# A nanobody against N-(5'-phosphoribosyl)anthranilate isomerase

The target is N-(5'-phosphoribosyl)anthranilate isomerase from Staphylococcaceae.

Target sequence: MYIKCCGIQSKEALETCDMYHADAIGFIHYPKSRRHVTLTQLEELMATAISADSVAVLVNPTLSLIQDVLNTGIDVIQLHGDESVEYIKTIKQHINGIRLFKALPATEHIGQIIAAYKQCDIERFIIDTPSKQYGGTGQSFDWELLNQIHGDVDYLIAGGMTLNKIQTLNRKGYHNEGYDISSGIETDGQKDIQKIKTLLTTLKG

Starting nanobody, numbered sequentially along the chain: QLQLVESGGGLVQAGGSMRLSCAASRNVGIYTIGWHRQAPGKQRELVAKIGVMGIDYADSVKGRFTISRDNTKNTVYLQMNSLKVEDTAVYYCAAATGPGIFPYWGQGTQVTVSS

Structure prediction before any mutation:
Amino acid sequence: MYIKCCGIQSKEALETCDMYHADAIGFIHYPKSRRHVTLTQLEELMATAISADSVAVLVNPTLSLIQDVLNTGIDVIQLHGDESVEYIKTIKQHINGIRLFKALPATEHIGQIIAAYKQCDIERFIIDTPSKQYGGTGQSFDWELLNQIHGDVDYLIAGGMTLNKIQTLNRKGYHNEGYDISSGIETDGQKDIQKIKTLLTTLKG
Amino acid sequence: QLQLVESGGGLVQAGGSMRLSCAASRNVGIYTIGWHRQAPGKQRELVAKIGVMGIDYADSVKGRFTISRDNTKNTVYLQMNSLKVEDTAVYYCAAATGPGIFPYWGQGTQVTVSS
């Protein structure tokens, strides 16, 4: 099971996620997010050696910004905006060997949207709750929509993920690779070290 | 090549409503489609956009205009309510291929709001 802990802003939370065997650790570089980290902060966090995939979450980034983020030592770029199939192809032409995740909205059209984006050599999809604003709402979507996603698609379920919801989803038997968690490991809007430990000990053993 | 055709413009009294349509030749669910407008003597401005992940509005239309998409018809709509004389403009739909890059444009439709 692939577990991504997202919205990490501190060395303590980063080290806890890695020590307890998170598969990916996400950092949000988007100034409108309350979880935003600057490029300077990202450089400082990346000075810590980790085994997990380091993932920078960007919204509609320019090629220049993608390169600046990769230069901090980030392993994976997660595209969480409206990046078109054409733009993703342009990114890959300009940045050889880039590893990409793509966030997509859980709507009644998710199956058609995935089919289009599969043309772009996306490593993983992040299926998230639709929002009128960029960034997650912390709310769950109708999980029946996941029935449109075929078992050969590598995706993580996001949107208000908590340990209880993850355990419920596991019993439903969707073909997801794992989960992307942000608000479900927070207390009062800040990453909660004990929630991170409990979640990862339960899910990763 | 992506083609965009606007329709639904015309004359409307202030306080009225109007719905614009943007018909696309390809699947609109994977493009960012923006409605732009250009009033006489003014620069073209983005009014609303609908992308894969989100919707955004200019402050001047927020709460009055609604952008939506019908993927089965390859069409994007702009519902304009509580129209003002200041909303008089040629309205264009455009599709983005990158951040701030709109290479595909329709020919425009005139909206005239009378007092």

All structures and binding effects described here are computed predictions rather than measurements.

## CDR2 and the loops around target Asp82

Gly51Asn+Ile55Trp is predicted to hurt binding, so the starting design remains the incumbent, the best design so far. In its CDR2, Gly51 grazes target Asp82, and Ile55 makes a backbone-to-backbone hydrogen bond with target Lys132. The variant cannot be placed reliably on the target, so its contacts are unknown. Both changes add bulk near target loops, which makes crowding plausible, but neither can be blamed alone.

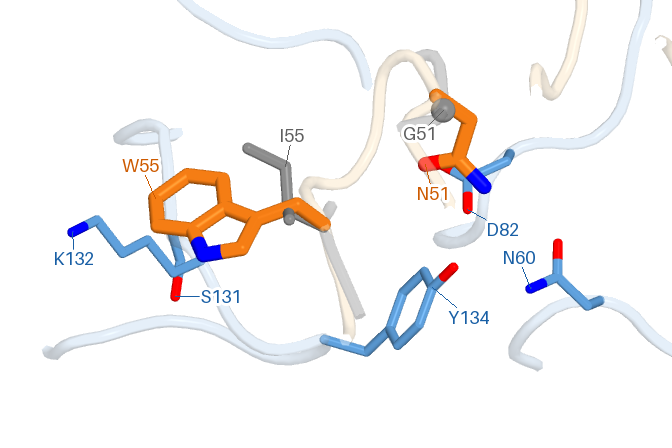
Gly51Asn+Ile55Trp is laid onto the incumbent's pose near target Asp82, Lys132 and Tyr134, with old side chains in gray, new ones in orange and target residues in blue. Dashes in these pictures mark polar contacts in a single prediction; the discussion ignores those that don't recur across predictions.

Gly51His+Met53Val+Pro99Tyr underperforms the incumbent in predicted binding and is set aside. Binder Met53 normally lies across target His80 and Gly81 and the strand from Ala103 to Pro105, while Pro99 in CDR3 rests on target Tyr87. No dependable pose emerges for the variant. A short, branched valine may lack methionine's reach, and histidine may crowd target Asp82, though the effects of the three changes cannot be separated.

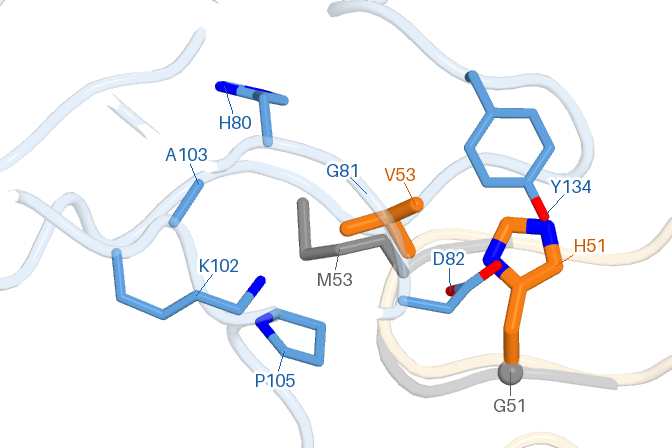
Met53Val and Gly51His are laid onto the incumbent's pose beside target His80, Gly81, Asp82, Ala103 and Pro105.

## CDR1 and the helices at target Val85 and Tyr117

With Ile30Thr in place, the target is predicted to be engaged better than by the incumbent, and the change is carried forward. The binder's isoleucine lies against target Ala116 and Tyr117. Threonine keeps the Tyr117 contact, touches target Val85 and hydrogen-bonds to its backbone. The site probably suits a small side chain that offers both a methyl group for packing and a hydroxyl for an exposed backbone partner.

Other contacts shift too. Binder Tyr31 now touches and hydrogen-bonds to target Glu86, while binder Met53 leaves the target strand and gains packing against Asp82.

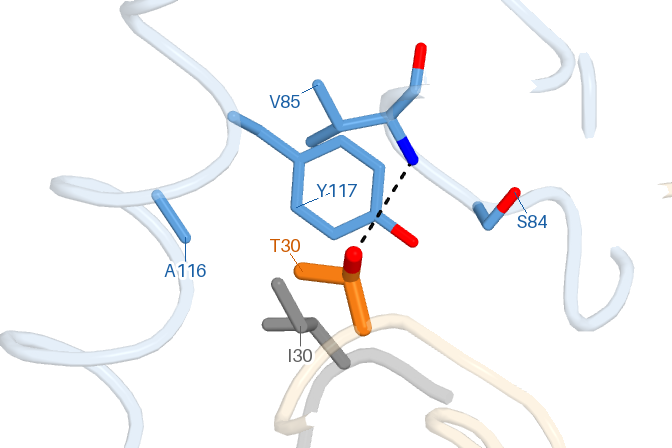
Ile30Thr is shown with target Ser84, Val85, Ala116 and Tyr117.

## CDR2 and CDR3 around target Gly81 and Tyr87

The Asp56Asn variant loses predicted affinity and is dropped. Neither side chain at this CDR2 position holds a lasting contact with the target, so direct contacts do not explain the result. The change removes a negative charge while roughly preserving shape, which leaves a longer-range electrostatic effect as one possibility.

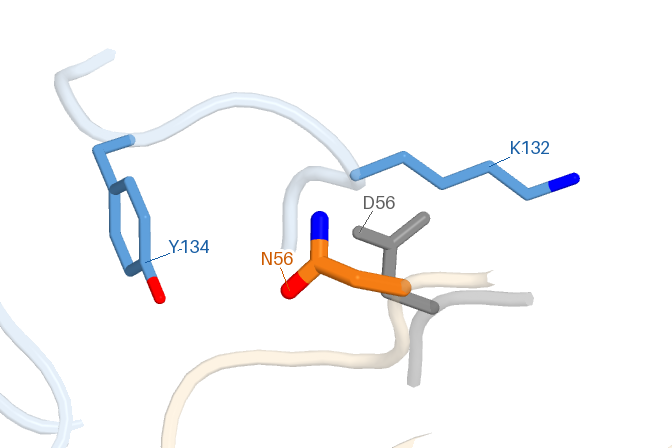
Asp56Asn is shown with target Lys132 and Tyr134.

The computed outcome of Pro99Met is a large loss of binding, and proline stays. In the incumbent, this CDR3 residue nestles against target Asn60, Thr62 and Tyr87. Methionine replaces its compact ring with a long, flexible chain that may fit this surface poorly. The variant has no trustworthy pose, however, and the cause of so large a loss remains open.

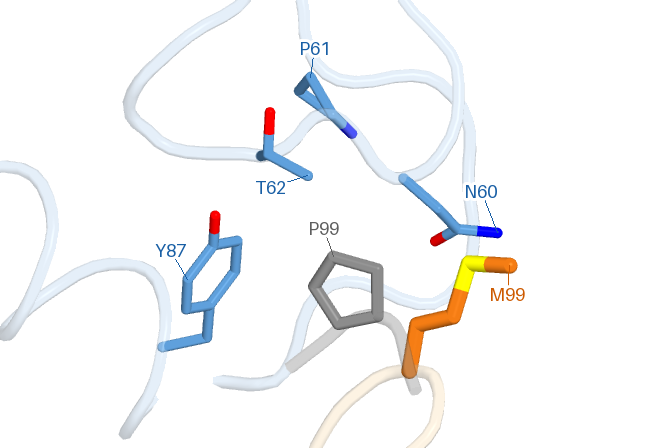
Pro99Met is shown with target Asn60, Pro61, Thr62 and Tyr87.

Met53Gly is predicted to hurt binding severely and is not kept. The binder's methionine packs against target His80, Gly81, Asp82 and Tyr134, and its backbone hydrogen-bonds to Asp82. With glycine, the binding arrangement becomes uncertain. Glycine could in principle make the same backbone bond, so the loss suggests that the side chain matters, by covering target surface or by keeping CDR2 less flexible.

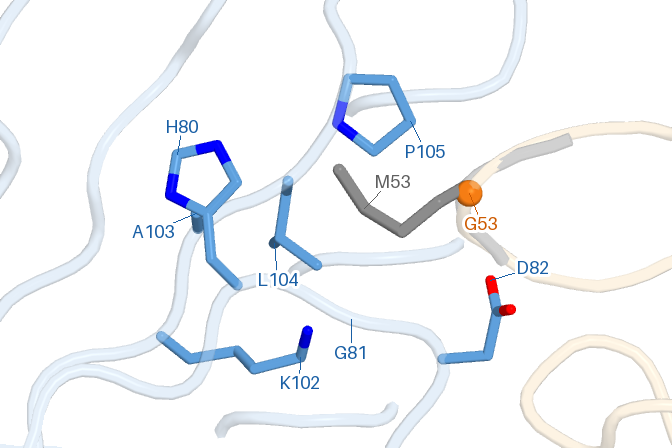
Met53Gly is shown with target His80, Gly81, Asp82 and the strand from Lys102 to Pro105.

Gly98Glu outperforms the incumbent in modelled binding and takes its place. Glycine at this CDR3 position only brushes target Tyr87, whereas glutamate packs against it. No salt bridge appears, so the benefit may come from the side chain's methylene groups more than from its charge. Elsewhere, binder Met53 regains contact with target Pro105, and binder Pro99 loses contact with target Thr62.

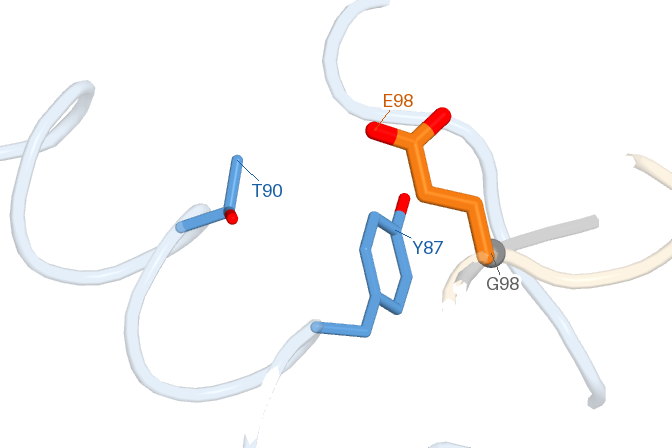
Gly98Glu is shown with target Tyr87 and Thr90.

## CDR1 and CDR3 around target Ser84 and Glu86

With Thr97Asn in place, the target is predicted to be engaged about as well as by the incumbent, which is retained. Both binder residues hydrogen-bond to target Ser84 through their backbone, but asparagine gives up threonine's packing against target Glu86. That packing seems to be worth little, and a main-chain bond can survive an exchange of side chains.

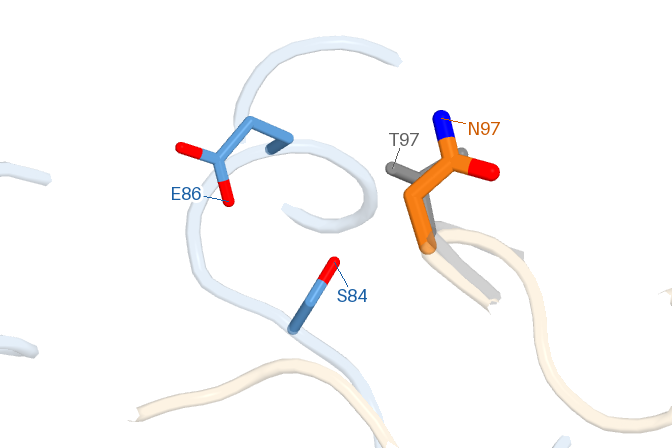
Thr97Asn is shown with target Ser84 and Glu86.

The Tyr31Ile+Thr97Val+Pro99Asn variant loses computed affinity and is discarded. Binder Ile31 has no polar side-chain group to replace tyrosine's hydrogen bond to target Glu86. Binder Val97 preserves the backbone bond to target Ser84, while binder Asn99 keeps contact with target Asn60 but leaves Tyr87.

The disturbance spreads. Binder Thr30 loses both its bond and its packing with target Val85 and meets Ile113, and binder Met53 trades packing against target Asp82 for Ala103 and Leu104. The lost CDR1 hydrogen bonds are a likely cost, although no single change is isolated.

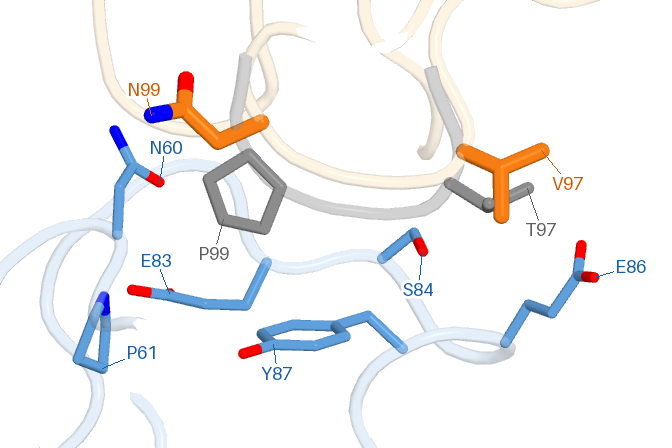
Thr97Val and Pro99Asn are shown with target Asn60, Ser84, Glu86 and Tyr87.

The predicted outcome of Gly29Ile+Tyr31Asn is a gain in binding, and both changes enter the incumbent. Binder Gly29 has no persistent partner, but isoleucine reaches Gln112 and Ile113 on a target helix. Binder Asn31 maintains the hydrogen bond to target Glu86 with a much smaller side chain than tyrosine. Added nonpolar packing alongside a preserved polar bond is a reasonable explanation, with the credit belonging to the pair.

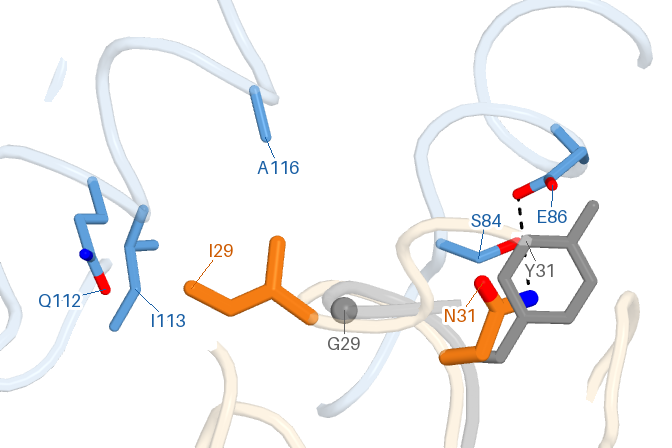
Gly29Ile+Tyr31Asn is shown with target Glu86, Gln112, Ile113 and Ala116.

## The surface between target Pro105 and Tyr117

Gly51Ala+Val52Ile+Thr97Gln seems not to matter for predicted binding, and the incumbent stands. Binder Ala51 makes fuller contact with target Asp82 than glycine does. Binder Ile52 meets target Pro105 and Ile113, but lacks valine's contact with Tyr117 and its backbone bond to Asp82. Binder Gln97 keeps the backbone bond to target Ser84 and touches Glu86, while binder Pro99 picks up target Glu83. The gains and losses may cancel: extra packing does not by itself make a better design.

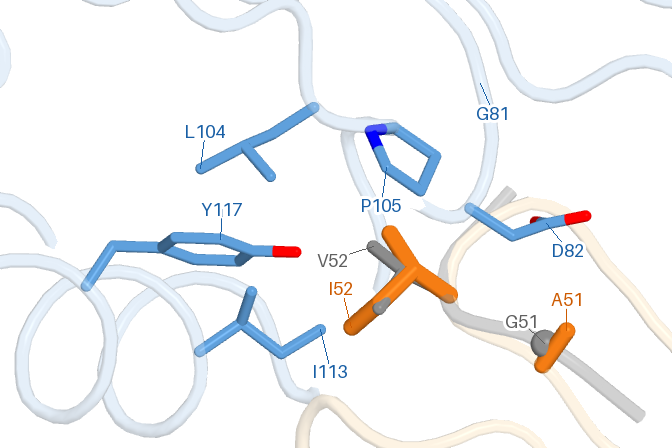
Gly51Ala and Val52Ile are shown with target Asp82, Pro105, Ile113 and Tyr117.

Thr30Lys falls far below the incumbent in predicted binding and is rejected. The binder's threonine fits against target Val85 and Tyr117 and bonds to the Val85 backbone, whereas the lysine variant finds no convincing pose. A long, charged side chain probably cannot reproduce that close fit, even with the acidic target Glu86 nearby.

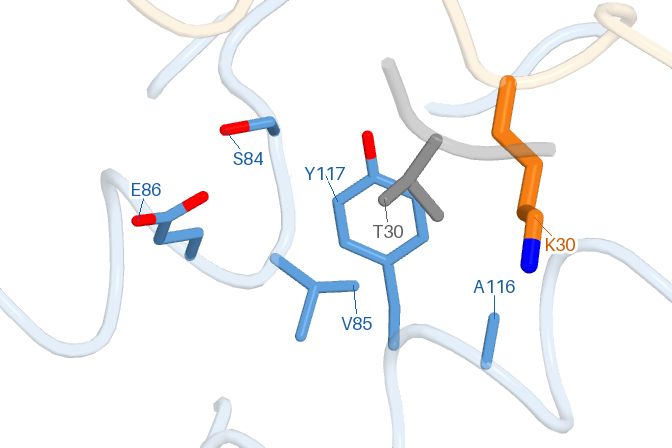
Thr30Lys is shown with target Val85, Glu86, Ala116 and Tyr117.

## The flanks of the target's Glu86 and Tyr87 helix

With Pro99Tyr in place, the target is expected to be engaged about as well as by the incumbent, so proline remains. The binder's proline touches target Asn60 and Tyr87, and tyrosine keeps only Asn60. Proline is therefore not indispensable here, and bulk alone cannot explain the result with methionine. This also points toward the CDR2 changes as the trouble in Gly51His+Met53Val+Pro99Tyr, although that variant has a different background.

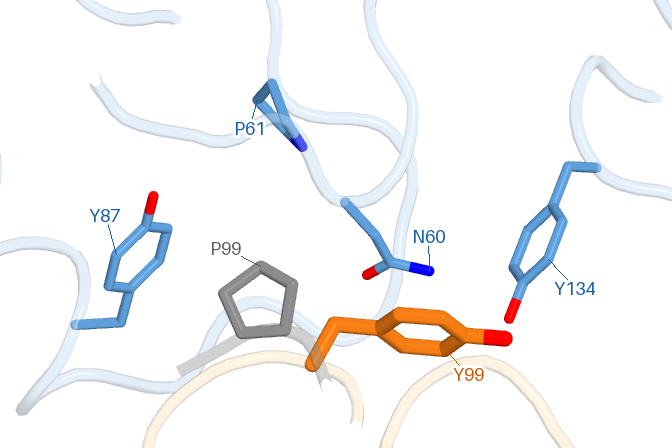
Pro99Tyr is shown with target Asn60, Pro61, Tyr87 and Tyr134.

The Asn31Arg variant loses modelled affinity and is not adopted. Arginine replaces the hydrogen bond to target Glu86 with packing and a salt bridge, but binder Arg26 loses its own salt bridge to that same glutamate. Binder Val52 also shifts its packing from target Tyr117 to Asp82 and Ile113. The new arginine appears to compete for a charge that already has a partner, whereas neutral asparagine can share it.

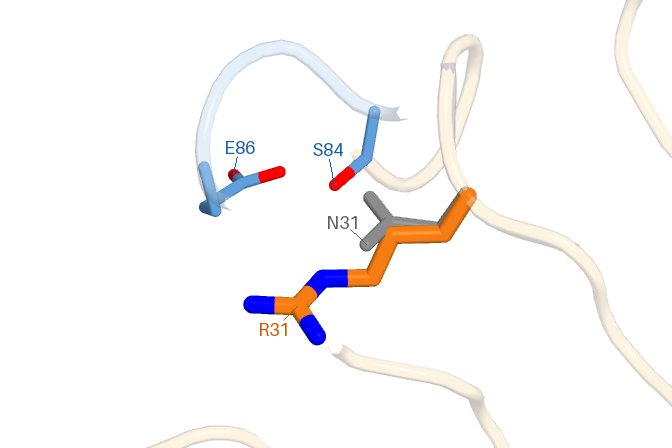
Asn31Arg is shown with target Ser84 and Glu86.

## Polar groups from target Asp82 to Glu86

The computed outcome of Ile33Met+Gly54Ser+Pro103Asn is a gain in binding, and all three changes are carried forward. In the outgoing incumbent, Gly54 only skims target Asp82. Serine hydrogen-bonds to it through both backbone and hydroxyl, an arrangement well suited to a carboxylate. Binder Val52 gains contact with target Pro105, and binder Met53 exchanges packing against target Asp82 for Leu104.

Binder positions 33 and 103 make no sustained target contact before or after. Serine is thus the most visible explanation, but effects of the other changes on loop shape cannot be excluded.

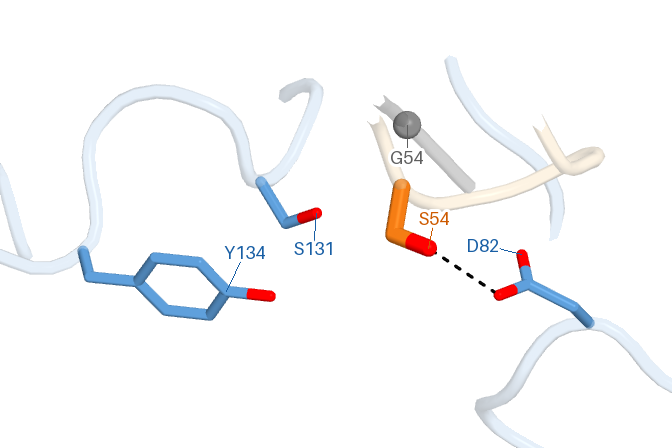
Gly54Ser is shown with target Asp82, Ser131 and Tyr134.

Thr30Val+Asn31Ile is predicted to hurt binding, leaving the incumbent unchanged. Valine resembles threonine in shape but has no hydroxyl. Binder Val30 loses the bond to the target's Val85 backbone and moves from Ser84 and Val85 to Ile113 and Ala116, still touching Tyr117. Binder Ile31 loses the bond to target Glu86 and finds no stable replacement, while binder Val52 adds packing against target Asp82 and Ile113. The new packing apparently fails to repay the lost hydrogen bonds, though the share of each change is unknown.

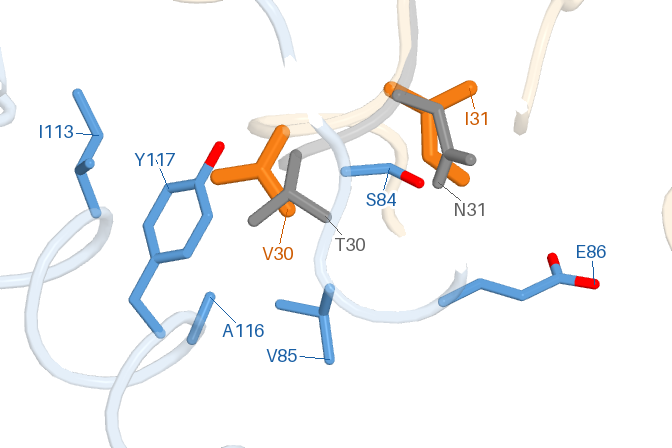
Thr30Val+Asn31Ile is shown with target Val85, Glu86, Ile113, Ala116 and Tyr117.

## The interface as a whole

The best design of the series is the starting nanobody with Gly29Ile+Ile30Thr+Tyr31Asn+Ile33Met+Gly54Ser+Gly98Glu+Pro103Asn. It is predicted to bind far better than the start, and its interface is modelled with confidence.

Final sequence: QLQLVESGGGLVQAGGSMRLSCAASRNVITNTMGWHRQAPGKQRELVAKIGVMSIDYADSVKGRFTISRDNTKNTVYLQMNSLKVEDTAVYYCAAATEPGIFNYWGQGTQVTVSS

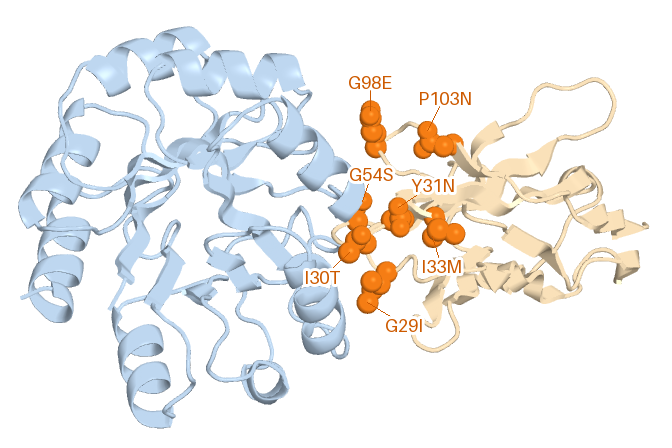
The whole final complex is shown with the target in pale blue, the binder in pale orange and the side chains that differ from the start as orange spheres.

The predictions favor a binder that hydrogen-bonds along the target stretch from Asp82 to Glu86 and packs against the surfaces around it. In CDR1, they favor a small hydroxyl-bearing residue, Thr30, for the backbone of target Val85, and a neutral donor, Asn31, that shares target Glu86 with binder Arg26. Beside these, the hydrophobic binder Ile29 covers target Gln112 and Ile113.

In CDR2, the preferred arrangement gathers the backbone of binder residues 52 to 54 and the Ser54 hydroxyl around target Asp82, while the long, nonpolar binder Met53 spans target His80, Gly81 and the neighboring strand. Aspartate is preferred to asparagine at binder position 56, for reasons the contacts do not reveal. In CDR3, position 97 bonds to target Ser84 through its backbone and tolerates some variety, position 98 benefits from a side chain that reaches target Tyr87, and position 99 accepts proline or tyrosine against target Asn60.

The predictions weigh most heavily against lysine at binder position 30, glycine at 53 and methionine at 99. They also disfavor purely aliphatic side chains in place of the polar pair at binder positions 30 and 31, and an arginine at 31 that takes target Glu86 from its existing partner.